# Alkyl hydroperoxide reductase subunit C: what its mixed-charge site asks of a nanobody

The site on alkyl hydroperoxide reductase subunit C, a bacterial enzyme that breaks down peroxides, poses a mixed problem. Acidic and basic side chains sit close to small greasy patches, so a binder has to answer charge with charge while also burying hydrophobic surface. The starting point was a nanobody of 115 residues. All structures and outcomes here were computed; none was measured in a laboratory.

Target sequence: MRSVFIIDPNKKVRLTITYPASTGRNFAEVLRVLDSLQLTDEHKLATPVNWQDGDDCIIVPAVSNEEAKTLFPEGWDEQKPYLRLVKQPKRS

Starting nanobody: EVQLVESGGGLVQAGESLRLSCAASGSSISDYLVGWYRQPPGKQREGVAAIFVRGGTRYAESVKGRFAISKANAKNTVYLQMNSLRPEDTAVYYCKVVDYYIGYWGQGTQVTVSS

In silico complex, binder last:
Amino acid sequence: MRSVFIIDPNKKVRLTITYPASTGRNFAEVLRVLDSLQLTDEHKLATPVNWQDGDDCIIVPAVSNEEAKTLFPEGWDEQKPYLRLVKQPKRS
Amino acid sequence: EVQLVESGGGLVQAGESLRLSCAASGSSISDYLVGWYRQPPGKQREGVAAIFVRGGTRYAESVKGRFAISKANAKNTVYLQMNSLRPEDTAVYYCKVVDYYIGYWGQGTQVTVSS
């Protein structure tokens, strides 16, 4: 068994992936998760399933529609009450 | 758990300035999306200003150019500088922090602007 750990600058473990010994690690996935963590740490968005850098992001439930109007003035696509999609913000 | 205490509200004349503070305890605000919201009398709560983790800001159109949000991570405090106040800025002002799926509200501070 082999494990990959992503540890942030505050020494918090952010991701653990455990592989069978017969399966090679996928470093593209590690980099994809780093992109997601940097984006979501900054903007407090979430990334949907199969997200790639540049794809739309999810407004989290802790942010109401009234709050989202100020945060995301271009609007969002509400597919369901718990699934609101915004274009990915530009990196700061 | 984060606790937020707003201060700096009061009664002022139109055209004057106020600075609101939101002091956080229990966790560092450096990791949160922080916003100021207000509820005018008899109206729905509305967004005023927000600051993202790395300092990007957003403002409601009605306050752009007059209000400025800032934070002091070393003091665990967020500020709202309110200049050129108008009677329509009269409201209870709330701060809120968001960390992914968890949000915490303060109890609010009253701002009253007389003409």

Numbering runs sequentially along each chain, not by an antibody scheme. On the target, one helix offers T40, D41, E42 and H43, and another offers E66, E67, T70 and L71. Loops supply K44, A46 and the run V60 to V63. In the starting model, the binder's CDR1 and CDR2 met the first helix, K44 and L71, while CDR3 reached K44, E67 and the V60 loop. Each variant below was built on the incumbent, the best design so far.

## R58K and Y101W

In CDR2, R58 packed against the target's T70 and L71, and its side chain hydrogen-bonded to the backbone of L71. In CDR3, Y101 lay on V60 and P61. With both edits, predicted binding was essentially unchanged, and the incumbent stayed. K58 kept only faint contact with T70, L71 and P73, while W101 added A46 to its packing. The broader aromatic surface may have offset the weaker hold at 58.

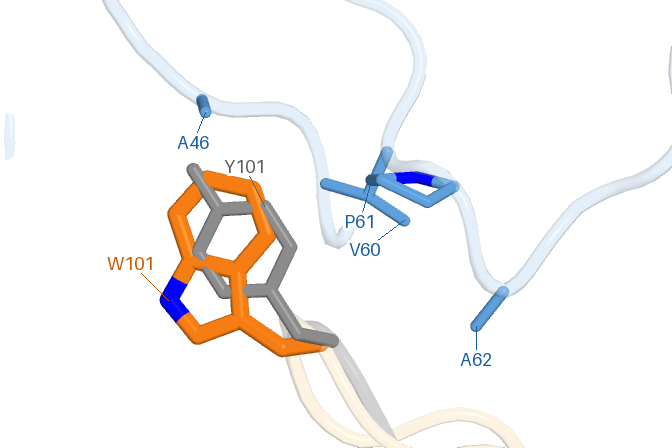
Y101W beside the target's A46, V60, P61 and A62, with the old side chain gray, the new one orange and the target blue. The close-ups each come from a single predicted structure, whose polar contacts are dashed; some don't hold up in repeat predictions, and the text doesn't count them.

## R54F and Y100F

R54 in CDR2 formed a salt bridge with the target's E42, packed on it and bonded to it through its backbone. Y100 in CDR3 packed on T40 and hydrogen-bonded to D41. This pair was predicted to weaken binding greatly, so it was dropped. The model gave no reliable placement from which to read new contacts. Both edits put a nonpolar ring opposite an acid, which probably cost polar interactions.

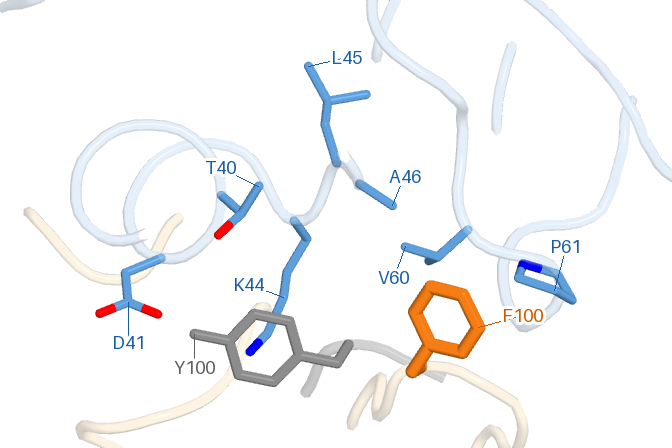
Y100F near the target's T40, D41, K44 and V60.

## R58T and D99L

R58 still held T70 and L71 in the incumbent, and D99 in CDR3 made a salt bridge with the target's K44. Predicted binding was much weaker with T58 and L99, and neither edit was kept. The pose was too uncertain to show what replaced the old contacts. A likely cause is the loss of charge at both positions, though the edits were not separated.

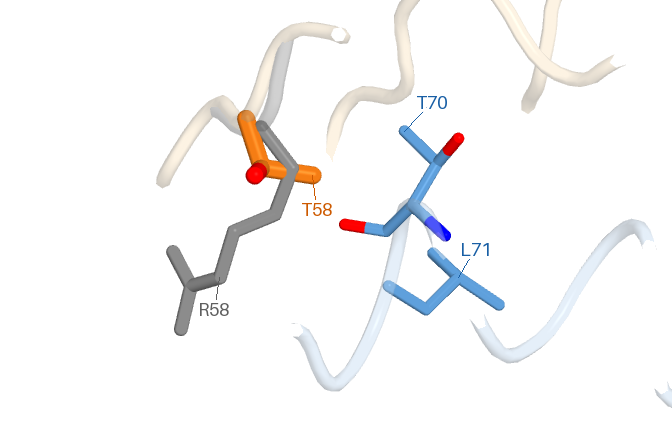
R58T laid onto the earlier design's pose, beside the target's T70 and L71.

## D31S and F52Y

D31 in CDR1 bonded to the target's K44 through its backbone, and F52 in CDR2 packed on H43 and L71. The variant fell far behind the incumbent in predicted binding and was set aside. Its contacts could not be assigned with confidence. Serine removed a negative charge close to K44, and tyrosine brought a hydroxyl to a greasy contact; either may have hurt.

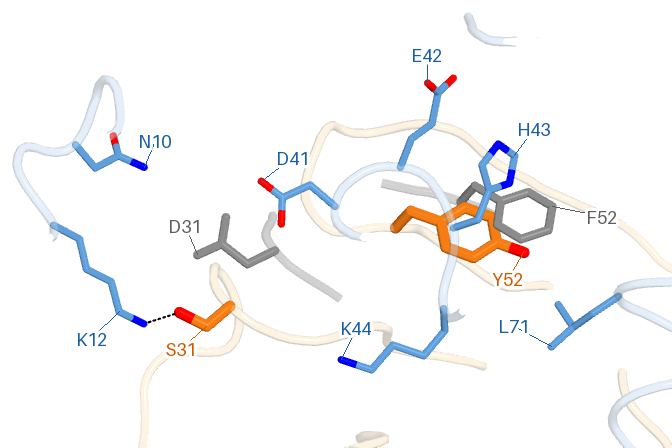
F52Y and D31S near the target's N10, E42, H43, K44 and L71.

## D31G and A50I

Here D31 changed again, this time alongside A50, a CDR2 residue that only grazed the target's L71. Together the edits were predicted to weaken binding by a wide margin, leaving the incumbent in place. No dependable interface emerged. Glycine also lacks the acid of D31, while isoleucine is much bulkier than alanine, so charge loss and crowding are both plausible.

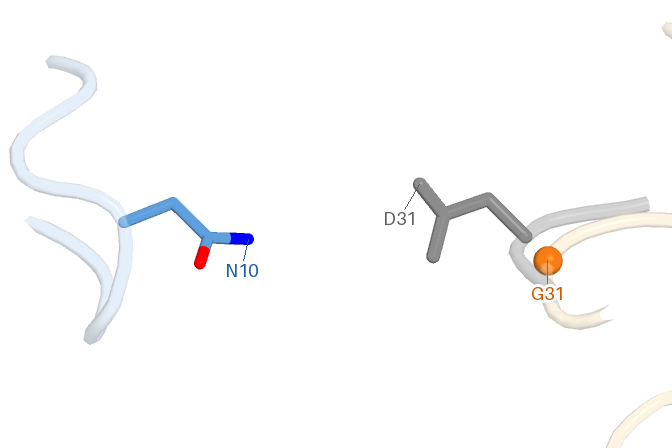
D31G near the target's N10.

## Y32M and Y100H

Y32 in CDR1 made only slight contact with the target's K44. Y100 still packed on T40 and bonded to D41. Predicted binding was stronger with M32 and H100, and both were carried forward. The contacts don't account for the gain: M32 touched K44 as lightly as before, H100 only brushed R14, D41, K44 and V60, and R54 lost its backbone bond to E42. In the new incumbent, R54 instead hydrogen-bonded to S92, and D31 bonded to N10 as well as K44.

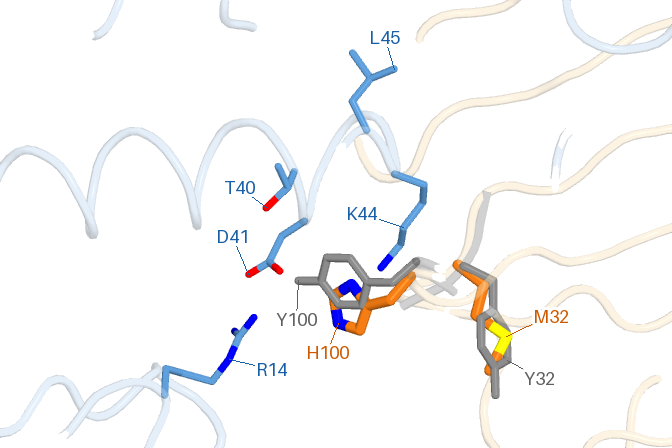
Y100H and Y32M near the target's R14, T40, D41 and K44.

## D31N, R54Y and Y59N

D31 now bonded to the target's N10 and, through its backbone, to K44. R54 packed on E42 and bonded to S92, while Y59 in CDR2 merely skimmed T70. Making all three edits was predicted to weaken binding severely, and the incumbent stood. N31 kept the K44 bond but not the one to N10; Y54 kept E42 but not S92; N59 was as marginal as Y59. Losing charge at 31 and 54 may explain part of the large drop.

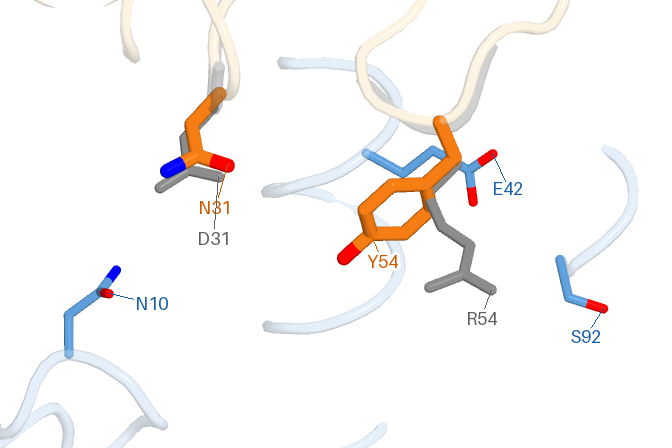
D31N and R54Y near the target's N10, E42 and S92.

## L33I and K96I

L33 in CDR1 packed on the target's K44 and L71. K96 in CDR3 formed a salt bridge with E67, packed on it, and bonded through its side chain to the backbone of A62. Much weaker binding was predicted for this variant, which was not adopted. The model did not settle on a clear arrangement. Isoleucine at 96 cannot answer the charge of E67, a probable contributor, but the role of L33I remains open.

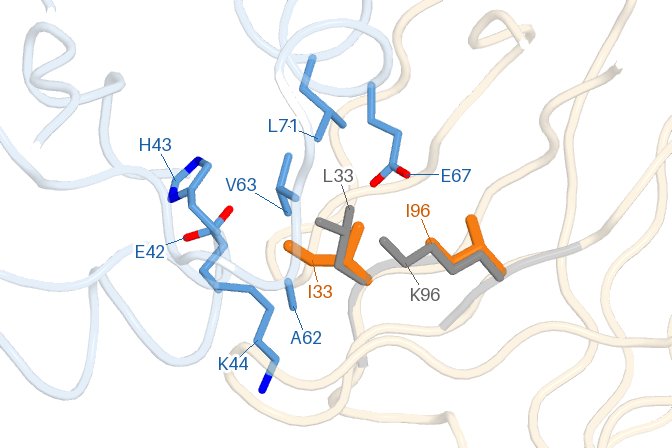
K96I and L33I laid onto the earlier design's pose, near the target's K44, A62, E67 and L71.

## F52T and R54I

F52 packed on the target's H43 and L71, next to R54 with its contacts to E42 and S92. Replacing both sharply reduced predicted binding, so the incumbent was retained. The new contacts were not modelled clearly enough to describe. The variant gave up an aromatic ring at 52 and a positive charge facing E42 at 54, and both losses fit the result.

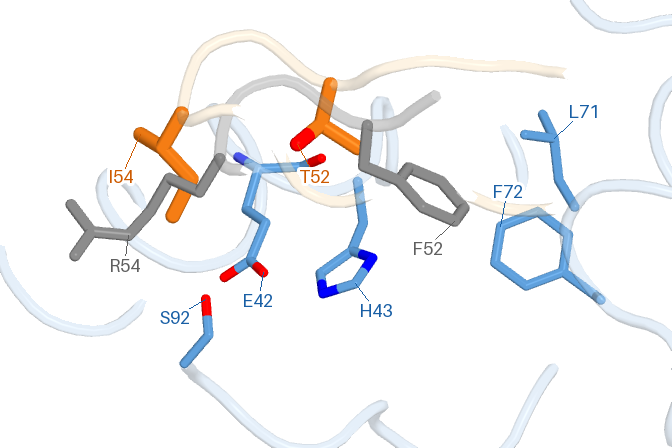
F52T and R54I near the target's E42, H43, L71 and S92.

## V53L, R54P and G103L

V53 in CDR2 packed on the target's E42 and shared a backbone-to-backbone hydrogen bond with it. R54 held E42 and S92, and G103 in CDR3 was just within reach of A62. Predicted binding was far weaker with the three edits, and none was kept. The resulting pose could not be trusted in detail. Removing the positive charge of R54 beside E42 is one likely cause among three changes.

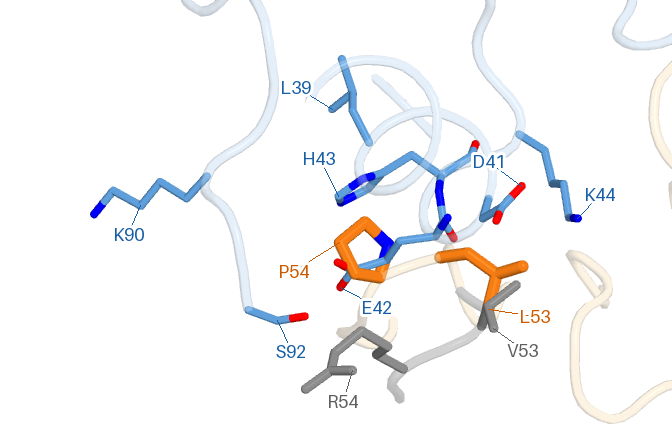
V53L and R54P laid onto the earlier design's pose, near the target's D41, E42, K44 and S92.

## D31T, R54H and Y101T

D31 held N10 and K44, R54 held E42 and S92, and Y101 packed on the target's V60 and P61. The combination was predicted to weaken binding heavily; the incumbent remained. Where the new side chains settled was unclear. Threonine at 101 is a small residue that offers no aromatic face to V60 and P61, which may have added to the loss of the acid at 31.

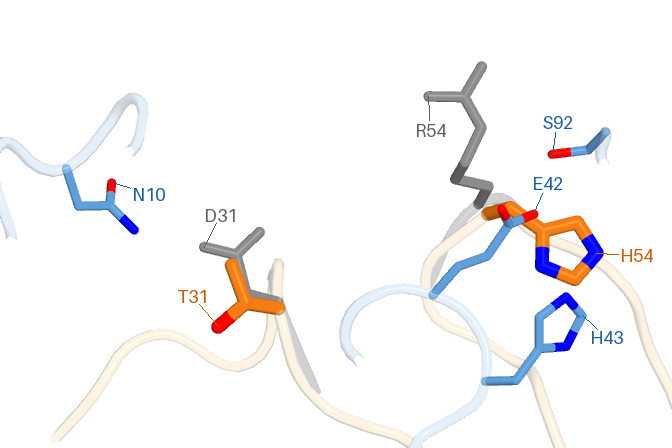
R54H and D31T near the target's N10, E42, H43 and S92.

## L33H and V53Y

L33 packed on the target's K44 and L71, while V53 kept its packing and backbone bond to E42. In this variant predicted binding was again much weaker, and the edits were discarded. No firm contacts could be read. Histidine is more polar than leucine and suits L71 less well, while tyrosine is far larger than valine; the two effects cannot be told apart.

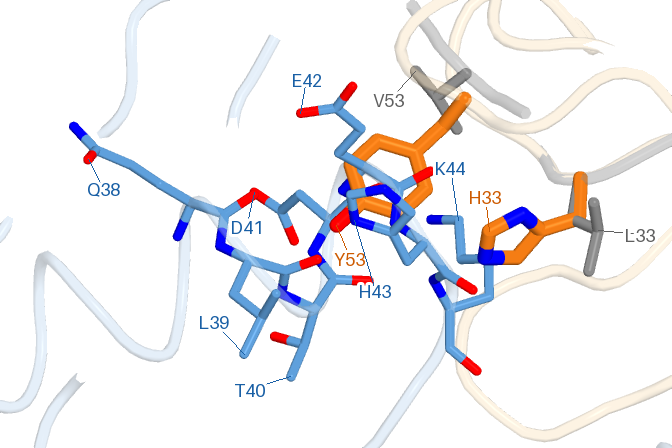
V53Y and L33H laid onto the earlier design's pose, near the target's D41, E42, H43 and K44.

## V53P, Y101F and I102L

V53 and Y101 had the same contacts as before, and I102 in CDR3 lightly touched the target's A62. This variant was predicted to strengthen binding and became the incumbent. P53 still packed on E42 without the backbone bond, F101 added A46 to V60 and P61, and L102 changed little. Nearby, R54 regained its backbone bond to E42, while F52 gained packing on E42 but lost L71. The purely greasy ring of F101 plausibly suits its nonpolar neighbors.

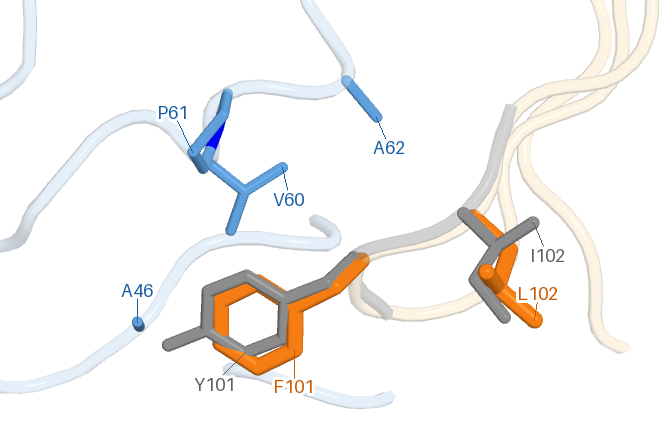
Y101F and I102L near the target's A46, V60, P61 and A62.

## D31F, L33R and K96R

D31 now bonded only to the target's K44, through its backbone. L33 packed on K44 and L71, and K96 held E67 and the backbone of A62. Predicted binding was much weaker after these edits, and the incumbent was unchanged. The pose gave no reliable contacts. R33 put a positive charge near K44, where D31's negative one had also been removed, so repulsion is a reasonable suspicion.

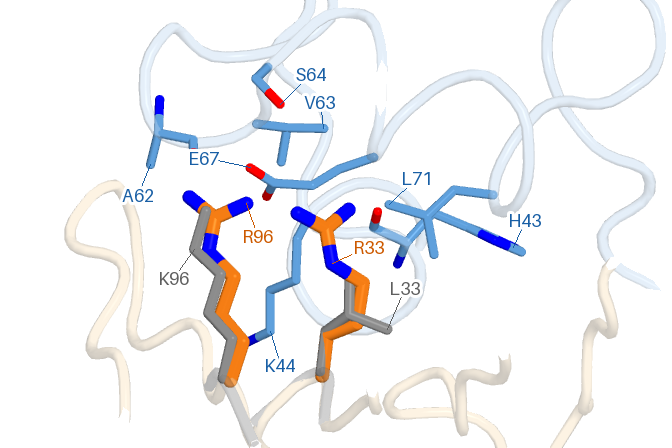
L33R and K96R laid onto the earlier design's pose, near the target's K44, A62, E67 and L71.

## G56S and V98L

G56 in CDR2 had no steady contact with the target, and V98 in CDR3 packed on V63. With S56 and L98, predicted binding was stronger, and both edits were carried forward. S56 lightly touched E42, and L98 packed on K44 instead of V63, while F101 let go of P61. This exchange of contacts does not clearly explain the gain, nor does it show which edit mattered.

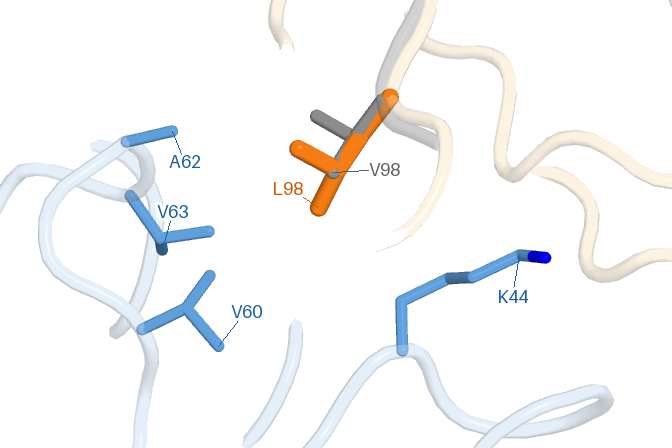
V98L near the target's K44, V60, A62 and V63.

## R58K and K96E

R58 packed on the target's T70 and L71 and bonded to the backbone of L71; K96 kept its salt bridge with E67 and its bond to A62. The variant was predicted to bind much more weakly and was rejected. Its interface was not resolved with confidence. E96 would set one negative charge against another at E67, so repulsion is the likeliest contributor.

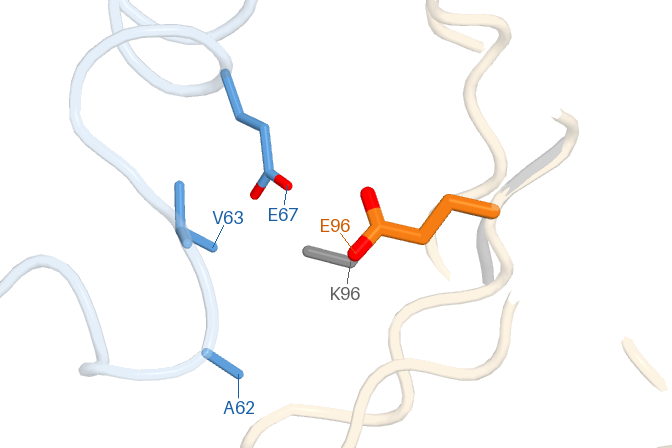
K96E laid onto the earlier design's pose, near the target's A62, V63 and E67.

## L33V, H100Y and F101Y

L33 packed on K44 and L71, H100 now packed on and hydrogen-bonded to the target's D41, and F101 lay on A46 and V60. Predicted binding dropped far below the incumbent's, and all three edits were dropped. Yet Y100 bonded to R14 and D41 and packed on T40 and D41, Y101 packed on V60 and P61, and L98 regained V63. V33 kept K44 but lost L71, perhaps because valine is smaller. That alone hardly explains so large a drop.

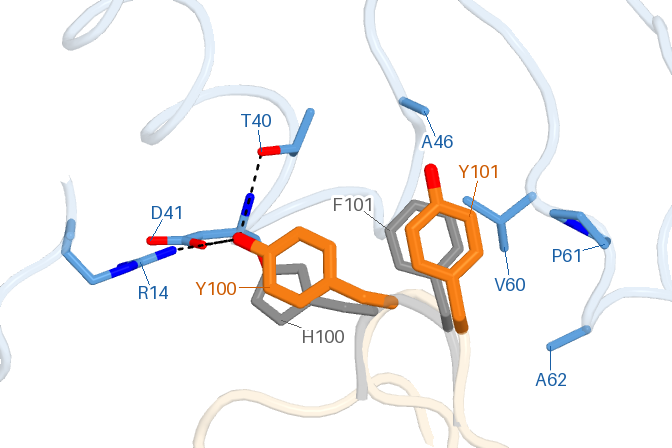
H100Y and F101Y near the target's R14, T40, D41, A46, V60 and P61.

## F52L and R54S

F52 packed on the target's E42, H43 and L71, and R54 packed on E42 and bonded to it through its backbone. Much weaker predicted binding followed from this pair, and the incumbent was kept. The modelled contacts were too uncertain to interpret. Leucine is greasy but not aromatic, and serine carries no charge, so each edit removed a feature that may matter here.

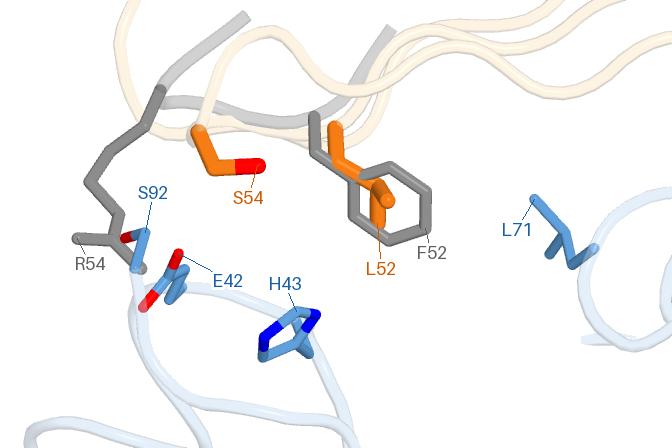
F52L and R54S near the target's E42, H43, L71 and S92.

## The final design

The last incumbent was the best design overall, with much stronger predicted binding than the starting nanobody. It carries Y32M, V53P, G56S, V98L, Y100H, Y101F and I102L.

Final nanobody: EVQLVESGGGLVQAGESLRLSCAASGSSISDMLVGWYRQPPGKQREGVAAIFPRGSTRYAESVKGRFAISKANAKNTVYLQMNSLRPEDTAVYYCKVLDHFLGYWGQGTQVTVSS

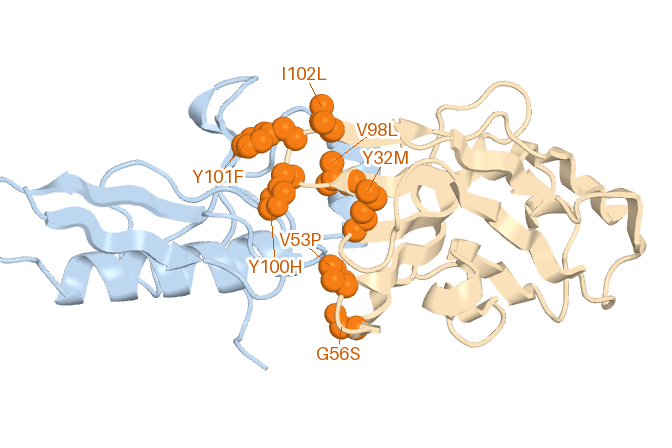
The final complex, with the target pale blue, the binder pale orange and the side chains that differ from the start shown as orange spheres.

## What this target wants from a binder

The predictions favor keeping charge matched to charge. K96 faces the target's E67, and isoleucine, arginine and glutamate all came with large losses; since arginine is also positive, charge alone may not be enough. R54 beside E42 never gave way successfully to another residue. D31 and D99 suit the surroundings of K44, and every variant that replaced either was predicted to be much weaker. All these edits came in combinations, so the cost of each is uncertain.

The greasy contacts look equally particular. Leucine at 33 and phenylalanine at 52 are favored near L71, since even close relatives such as isoleucine, valine or tyrosine appeared only in much weaker variants. At 101, an aromatic ring facing A46 and V60 is the safer choice: phenylalanine was part of a gain, tryptophan of a neutral result and threonine of a large loss. At 53, compact proline was accepted, while leucine and tyrosine came with losses.

Arginine remains the cautious choice at 58, where lysine gave mixed results. Histidine at 100 and leucine at 98 belonged to improved variants, but neither was tested alone. What to avoid, on this evidence, is stripping charge from 31, 54, 96 or 99, reversing it at 96, or trimming the hydrophobic side chains at 33 and 52. Single edits at these positions would be the most informative next comparison.